Biochemist: How does a small protein hold a site that mixes greasy side chains, charges and strand backbone, all competing with water? The target is a DUF3127 domain-containing protein from an unclassified Prevotella, and the binder is a 91-residue minibinder.

Target: MKNIFRVVNQSAVVNIQRQDGTQTQKCQLVMQEMGGKYENCFVATLLGNLAQMKLAQNDLVYAVLRFTARDYNGQTYMDCMVQDIVKLTEGSIF

Starting binder, our first template: GEIKVSFKKIDEILEKKKELRRRFPGKIILHELRVPPDPETGEHILLVKTTIPLEEFIKEGVSLFKGFKVILVYEDENNPSAPPVIMRLYN

Co-folded model of the target and the binder:
Amino acid sequence: MKNIFRVVNQSAVVNIQRQDGTQTQKCQLVMQEMGGKYENCFVATLLGNLAQMKLAQNDLVYAVLRFTARDYNGQTYMDCMVQDIVKLTEGSIF
Amino acid sequence: GEIKVSFKKIDEILEKKKELRRRFPGKIILHELRVPPDPETGEHILLVKTTIPLEEFIKEGVSLFKGFKVILVYEDENNPSAPPVIMRLYN
């Protein structure tokens, strides 16, 4: 899924350990899809280098999302991952 | 307001980012795109935040973003307390 989103919130960045023992970074990005009848809101995960992007409330992004389903403790969850992202900024600043 | 940007143009940035990631594994590569483009030239300002060594990016990386006004924000992995180097690049 590819669209422009408005950032609602970015969580703090945490360090997490991969299965191979290496460290990576993670944060969650809450964002509202631009356009559409219902203006969907997503919680998406930023991993690794993408977690270092600094995003504030009302920032605009173009994001590529991947959705997966997983089972945990007898319940099914949907995970939303950011595959890639570009921050969009208005103006000809520099 | 309306966001005047081509999704095709942004997808081109992301394809070039994949090529940079392949050539420079383990490096930070983040993009910020200024919108709308310059109405006279059609060019966007593209900010590239990276830990790719400066001389390597100038030599092999900047040409991938032909058609953009590239601003490099270089961060030295070996001196993270140093302020980033900000440069306008011509391509």

Structural biologist: The binder lays its first helix and first strand against the site. Every structure and outcome here is computed, with no assay behind it.

Biochemist: Take I3L+F7Y+K27F+I45V. Binder I3 touches target I4 and L60, F7 touches target N3, I4 and Y62, K27 hydrogen-bonds through backbone to target N49, and I45 has no stable contact. Does this favour binding?

Structural biologist: It disfavours predicted binding. L3 moves to target E90, Y7 hydrogen-bonds to target N3, and V45 reaches target I93, but F27 only grazes target N49. Losing that backbone bond may contribute.

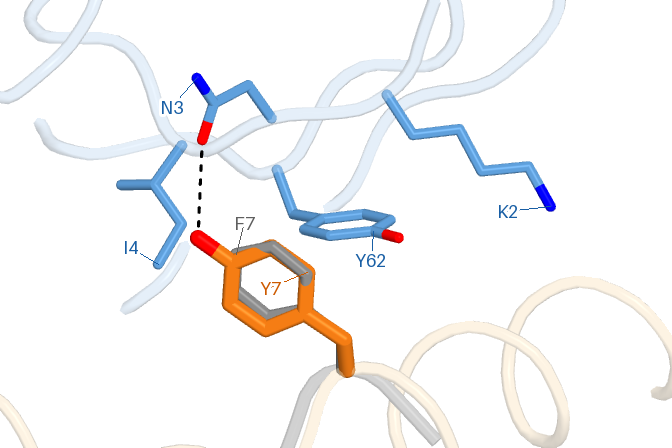
F7Y near target N3, I4 and Y62, with the old side chain gray, the new one orange and target residues blue. Each close-up shows one of several predicted models, with close polar atoms joined by dashes; the text goes by what most predictions agree on, which may be fewer bonds.

Biochemist: Binder K17 and R21, on the helix, both form salt bridges with target D84. Is K17H+R21Y an upgrade?

Structural biologist: No, a large predicted downgrade, with no reliable docking. Histidine is mostly neutral and tyrosine uncharged, so the aspartate probably loses its countercharges.

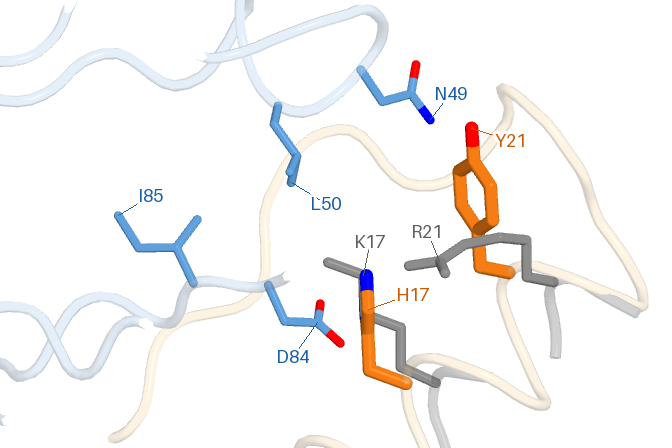
K17H+R21Y near target D84 and I85.

Biochemist: True or false: L14E+R21I+E32S+I45M strengthens binding. Binder L14 rests on target Y62, D84 and V86, R21 pairs with D84, E32 touches target K87, and I45 is free.

Structural biologist: False; predicted binding is much weaker and the pose uncertain. Putting an acid beside target D84 while removing a positive partner plausibly creates repulsion.

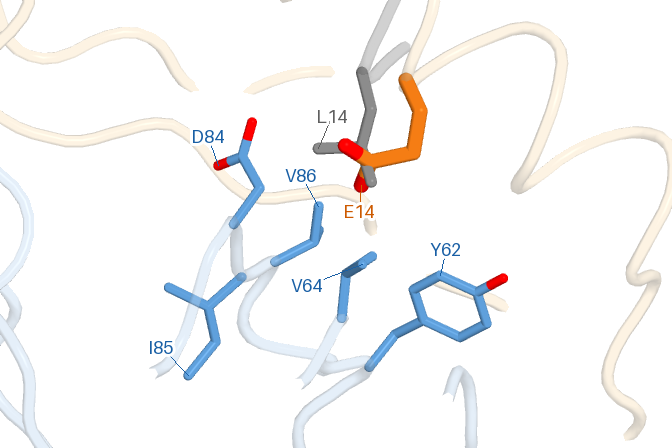
L14E, overlaid on the template's pose, near target Y62, D84 and V86.

Biochemist: In K4G+H31F+H44L+V85I, only binder H31 starts with lasting contacts, touching target V86 and pairing with the backbone of target K87. What happens to the grip?

Structural biologist: It weakens greatly in the prediction. F31 still meets target V86, but backbone bonds to target K87 and N49 disappear. The ring may fit poorly, or the substitutions outside the interface may disturb the fold.

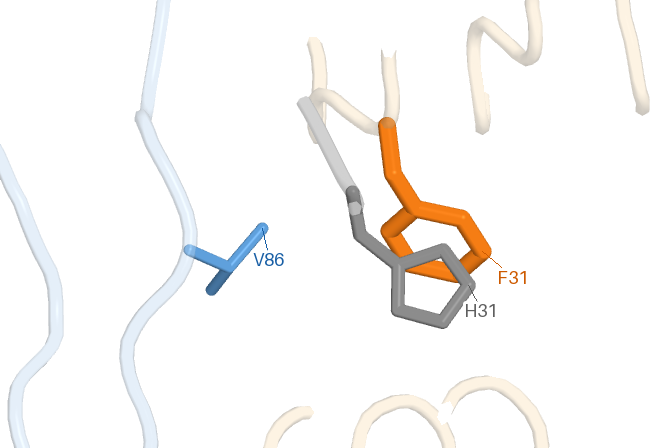
H31F beside target V86.

Biochemist: Does R21Q+L30E+E32K+L33Y favour binding? Besides R21 and E32, it replaces binder L30, lying on target L50, Q52 and M53, and L33, which touches target L88 and pairs with the K87 and T89 backbone.

Structural biologist: It strongly disfavours predicted binding, leaving no trustworthy pose. Suspects include the lost salt bridge, an acid on a largely greasy patch, and a lysine facing target K87.

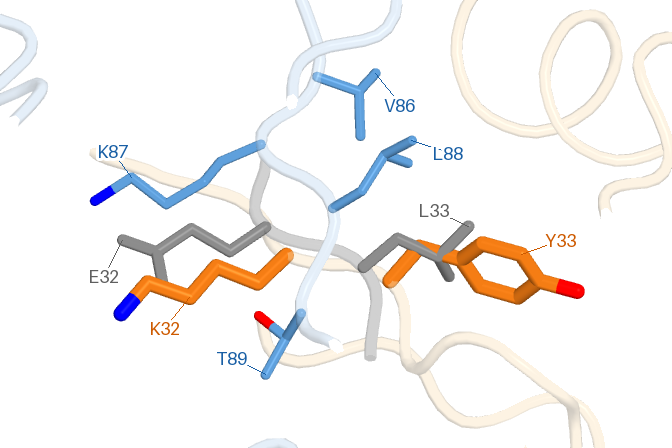
L33Y+E32K near target K87, L88 and T89.

Biochemist: Binder I10, on the helix, contacts target Y62 and V86. Is I10L an upgrade?

Structural biologist: Yes, a predicted upgrade, and it becomes the template. L10 keeps only Y62, while binder K17 gains a hydrogen bond to the backbone of target I85. That bond also appears in poorer mutants, so it explains little. Leucine, branching farther from the backbone, may simply suit the helix better.

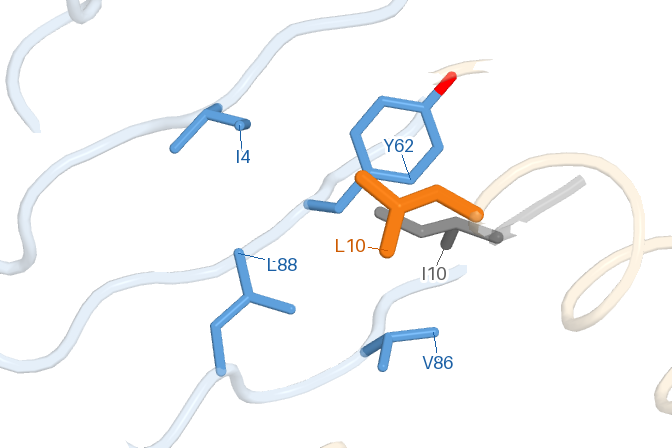
I10L near target Y62, V86 and L88.

Biochemist: True or false: I3V+E32K+L33M+V35L strengthens binding. Binder I3 touches target I4 and L60, while E32, L33 and V35 run along target K87 to G91, the last two pairing through backbone.

Structural biologist: False; modelled binding is far weaker, without a dependable pose. Lysine again faces target K87, and losing a strand-favouring valine could loosen the pairing.

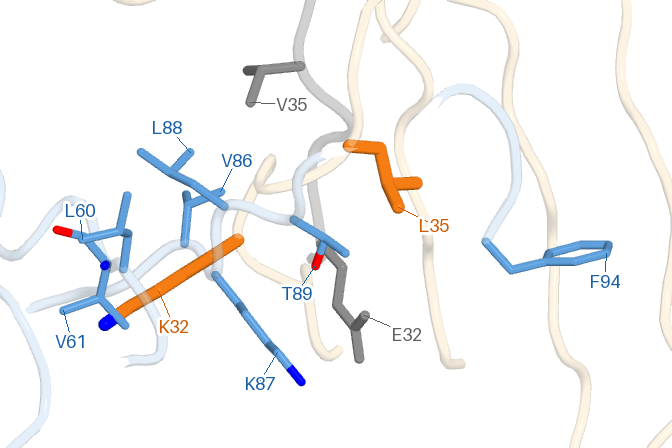
V35L+E32K, overlaid on the template's pose, near target K87, L88 and T89.

Biochemist: How does L14E+R21Q+E32Q+I45L affect the grip? Binder L14 and R21 contact target D84, E32 meets target K87, and I45 is off the interface.

Structural biologist: The predicted grip weakens sharply, and no convincing complex forms. Glutamine retains polarity but not charge, and E14 again puts an acid in a greasy seat beside target D84. Their separate costs are unknown.

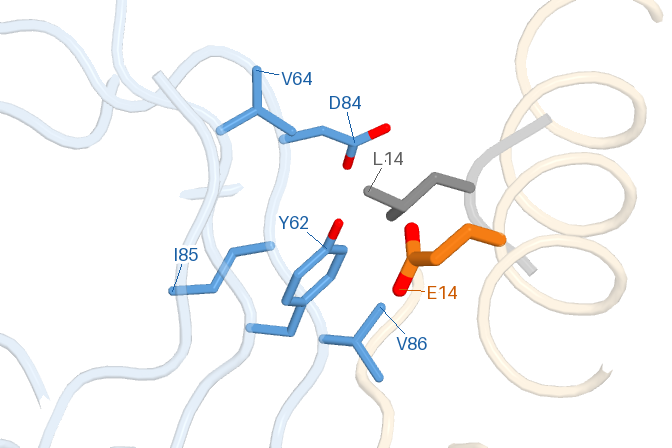
L14E, overlaid on the template's pose, beside target Y62, D84 and V86.

Biochemist: Binder H31 lies against target V86 and K87, and R34 against target T89 and I93. Does H31L+R34L favour binding?

Structural biologist: It favours predicted binding, and both substitutions join the template. L31 only brushes target V86, L34 keeps target T89, and binder V35 gains target L88. The contacts hardly explain the gain; perhaps the leucines help the strand settle.

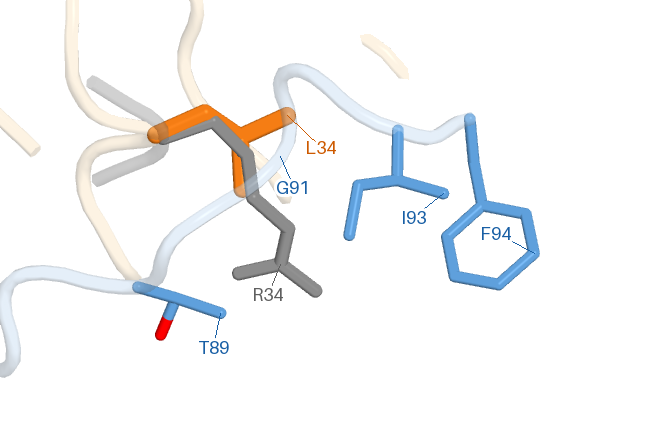
R34L near target T89, G91 and I93.

Biochemist: Neither binder I28 nor V85 holds a lasting contact in this template. Is I28S+V85I an upgrade?

Structural biologist: No, a sideways move in the prediction, so neither is kept. S28 meets target N49 and binder L30 regains target L50, but contacts with target I85 and L88 slip. These shifts may cancel.

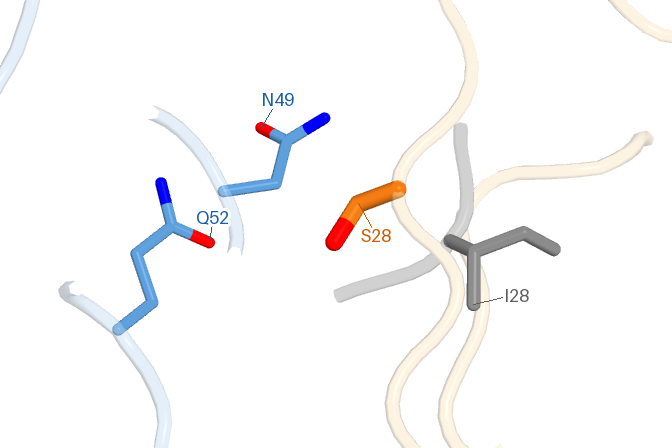
I28S near target N49 and Q52, with the old binder laid onto the new pose.

Biochemist: True or false: I3L+K16R+I28S+H44F strengthens binding. Of these binder residues, only I3 steadily touches the target, at I4 and L60.

Structural biologist: True, predicted binding improves, and this mutant becomes the template. L3 spans target L60 and E90, S28 meets target N49, and R16 and F44 stay clear. Credit is uncertain, since I3L also appears in a weaker mutant and I28S in a neutral one.

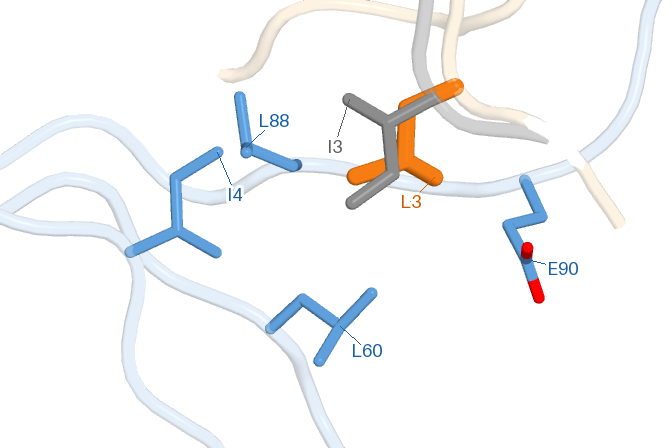
I3L near target I4, L60 and E90.

Biochemist: And the grip with I13L+S28K+L30Q+Y90M? Binder I13 grazes target V86, S28 touches target N49, L30 covers target L50, Q52 and M53, and Y90 is free.

Structural biologist: The predicted grip is essentially unchanged, so the template stays. Q30 keeps only target M53, and K28 skims target N49 and Q52. Binder K27 recovers its backbone bond to N49, possibly compensating. Evidently a neutral polar residue can be tolerated at 30.

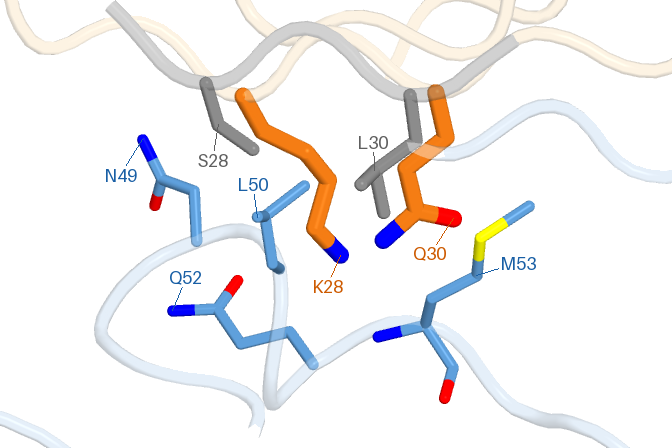
L30Q+S28K near target N49, L50, Q52 and M53.

Biochemist: Binder I45, in the second strand, now touches target F94. Does I45P favour binding?

Structural biologist: It heavily disfavours predicted binding, and the pose becomes unreliable. Proline lacks an amide hydrogen and restricts the backbone, so it probably disrupts the binder's sheet. Earlier templates dock without a steady contact here, which points to the fold.

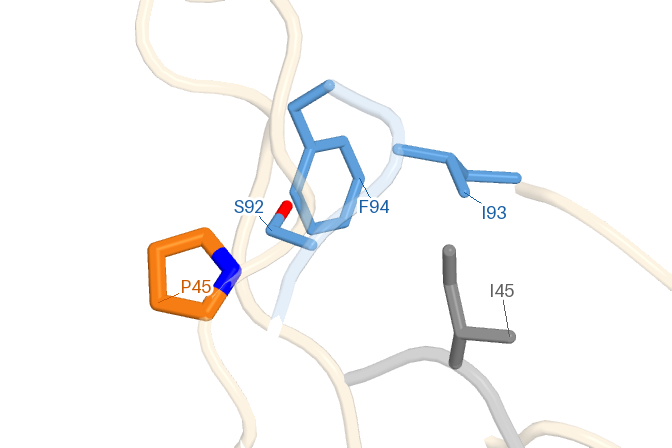
I45P, overlaid on the template's pose, near target I93 and F94.

Biochemist: Is E32D+L33M+D38N+E43Q an upgrade? Binder E32 touches target K87 and hydrogen-bonds to target T89, L33 pairs with both and touches target L88, and the others lack stable contacts.

Structural biologist: No, a predicted downgrade. M33 preserves the leucine's contacts, but D32 touches only target K87. Aspartate keeps the charge yet may be too short to reach T89.

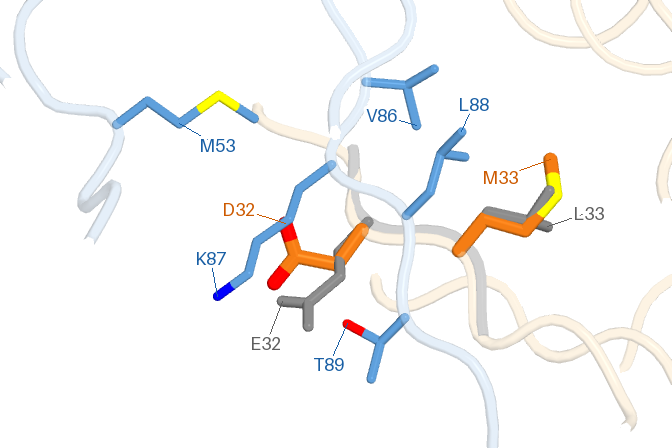
L33M+E32D near target K87, L88 and T89.

Biochemist: True or false: D11H+L14F+L30M+L33T strengthens binding. Binder D11 forms a salt bridge with target K2 and a hydrogen bond with target Y62; the leucines sit at target V86, M53 and L88, respectively.

Structural biologist: False; computed binding is much weaker. H11 touches target K2 but loses both bonds. F14 spreads onto target V64 and I85, M30 trades target L50 for N49, and T33 keeps the pairing. Binder R21 loses target D84, perhaps displaced by the ring. Broader packing apparently cannot repay the lost salt bridges.

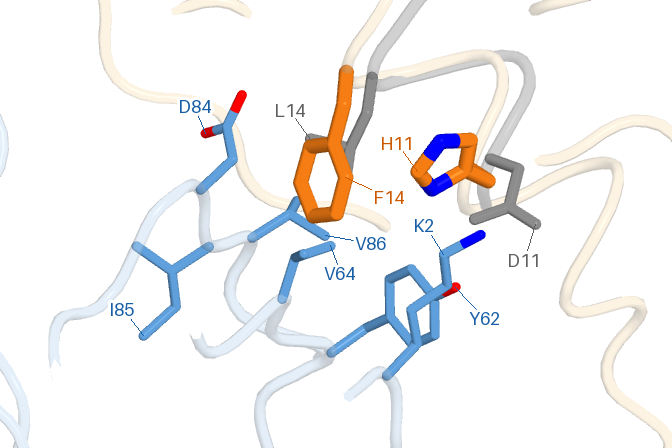
L14F+D11H near target K2, Y62, V64 and D84.

Biochemist: Does D11N+L30D+E32L+I45L weaken or strengthen the grip? These binder residues contact, in order, target K2 and Y62, the M53 patch, K87 and T89, and F94.

Structural biologist: It greatly weakens the modelled grip. N11 keeps the bond to target Y62 but loses K2, and D30 scarcely reaches target M53. L32 adds target L88 but cannot hydrogen-bond to T89 through its side chain, and L45 leaves target F94. Several losses probably add up.

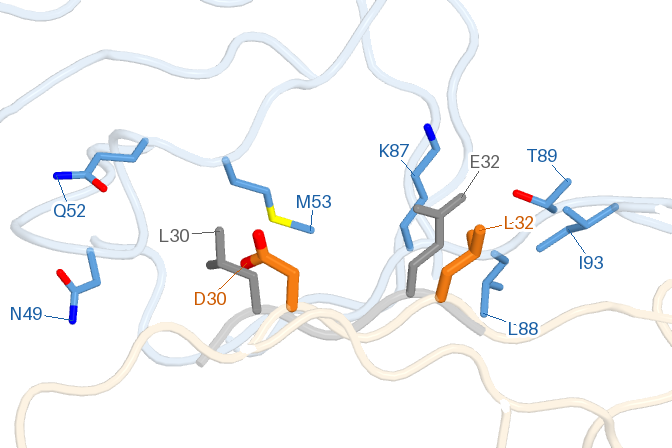
E32L+L30D near target M53, K87, L88 and T89.

Biochemist: Binder L10 rests on target Y62, and L30 on target L50, Q52 and M53. Does L10F+L30I favour binding?

Structural biologist: It disfavours predicted binding. F10 adds target I4 and L88, while I30 keeps only target M53 and binder L3 loses target L60 and E90. Since Q30 shrinks that contact too without a net cost, crowding by the ring is a reasonable suspect.

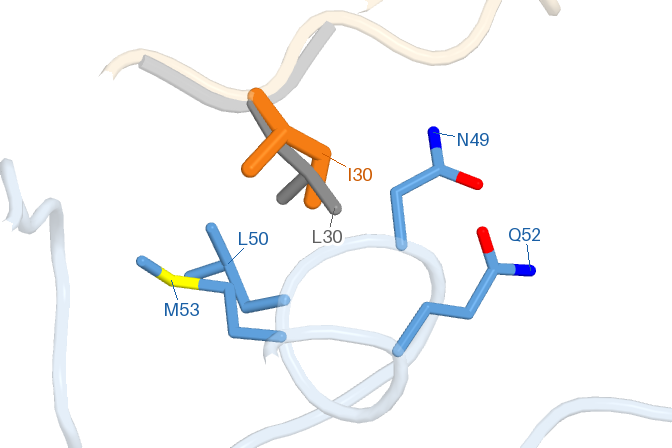
L30I near target L50, Q52 and M53.

Biochemist: Which design comes out best, and what does this target want?

Structural biologist: The template carrying I3L+I10L+K16R+I28S+H31L+R34L+H44F, which has a confident modelled interface and is predicted to bind far better than the start.

Final binder: GELKVSFKKLDEILERKKELRRRFPGKSILLELLVPPDPETGEFILLVKTTIPLEEFIKEGVSLFKGFKVILVYEDENNPSAPPVIMRLYN

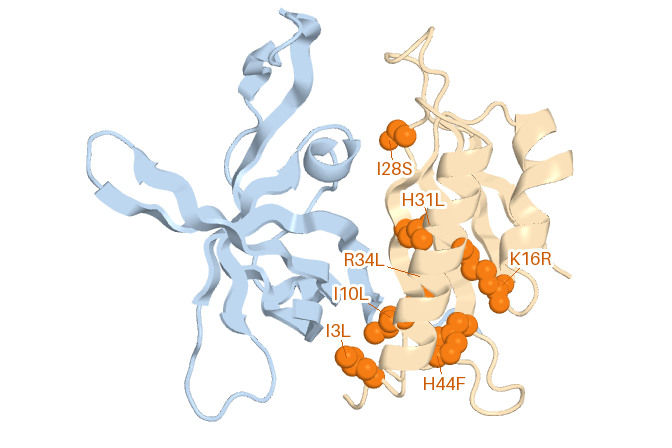
The final complex, with the target pale blue, the binder pale orange and side chains that differ from the start as orange spheres.

Structural biologist: The predictions favour a helix with F7, L10 and L14 on the hydrophobic surface around target Y62, flanked by complementary charges: binder D11 for target K2, and binder K17 and R21 for target D84. They also favour binder L31, L33 and V35 pairing through backbone with target K87, T89 and G91, and a glutamate at 32 long enough to reach T89. Binder L3, L30 and I45 add packing at target L60, M53 and F94.

They argue against removing those charges, acids at binder 14 or 30, lysine at 32, aromatic rings at 10, 14 or 31, and proline at 45. Only I10L and I45P are isolated substitutions, so the other preferences are inferred from combinations.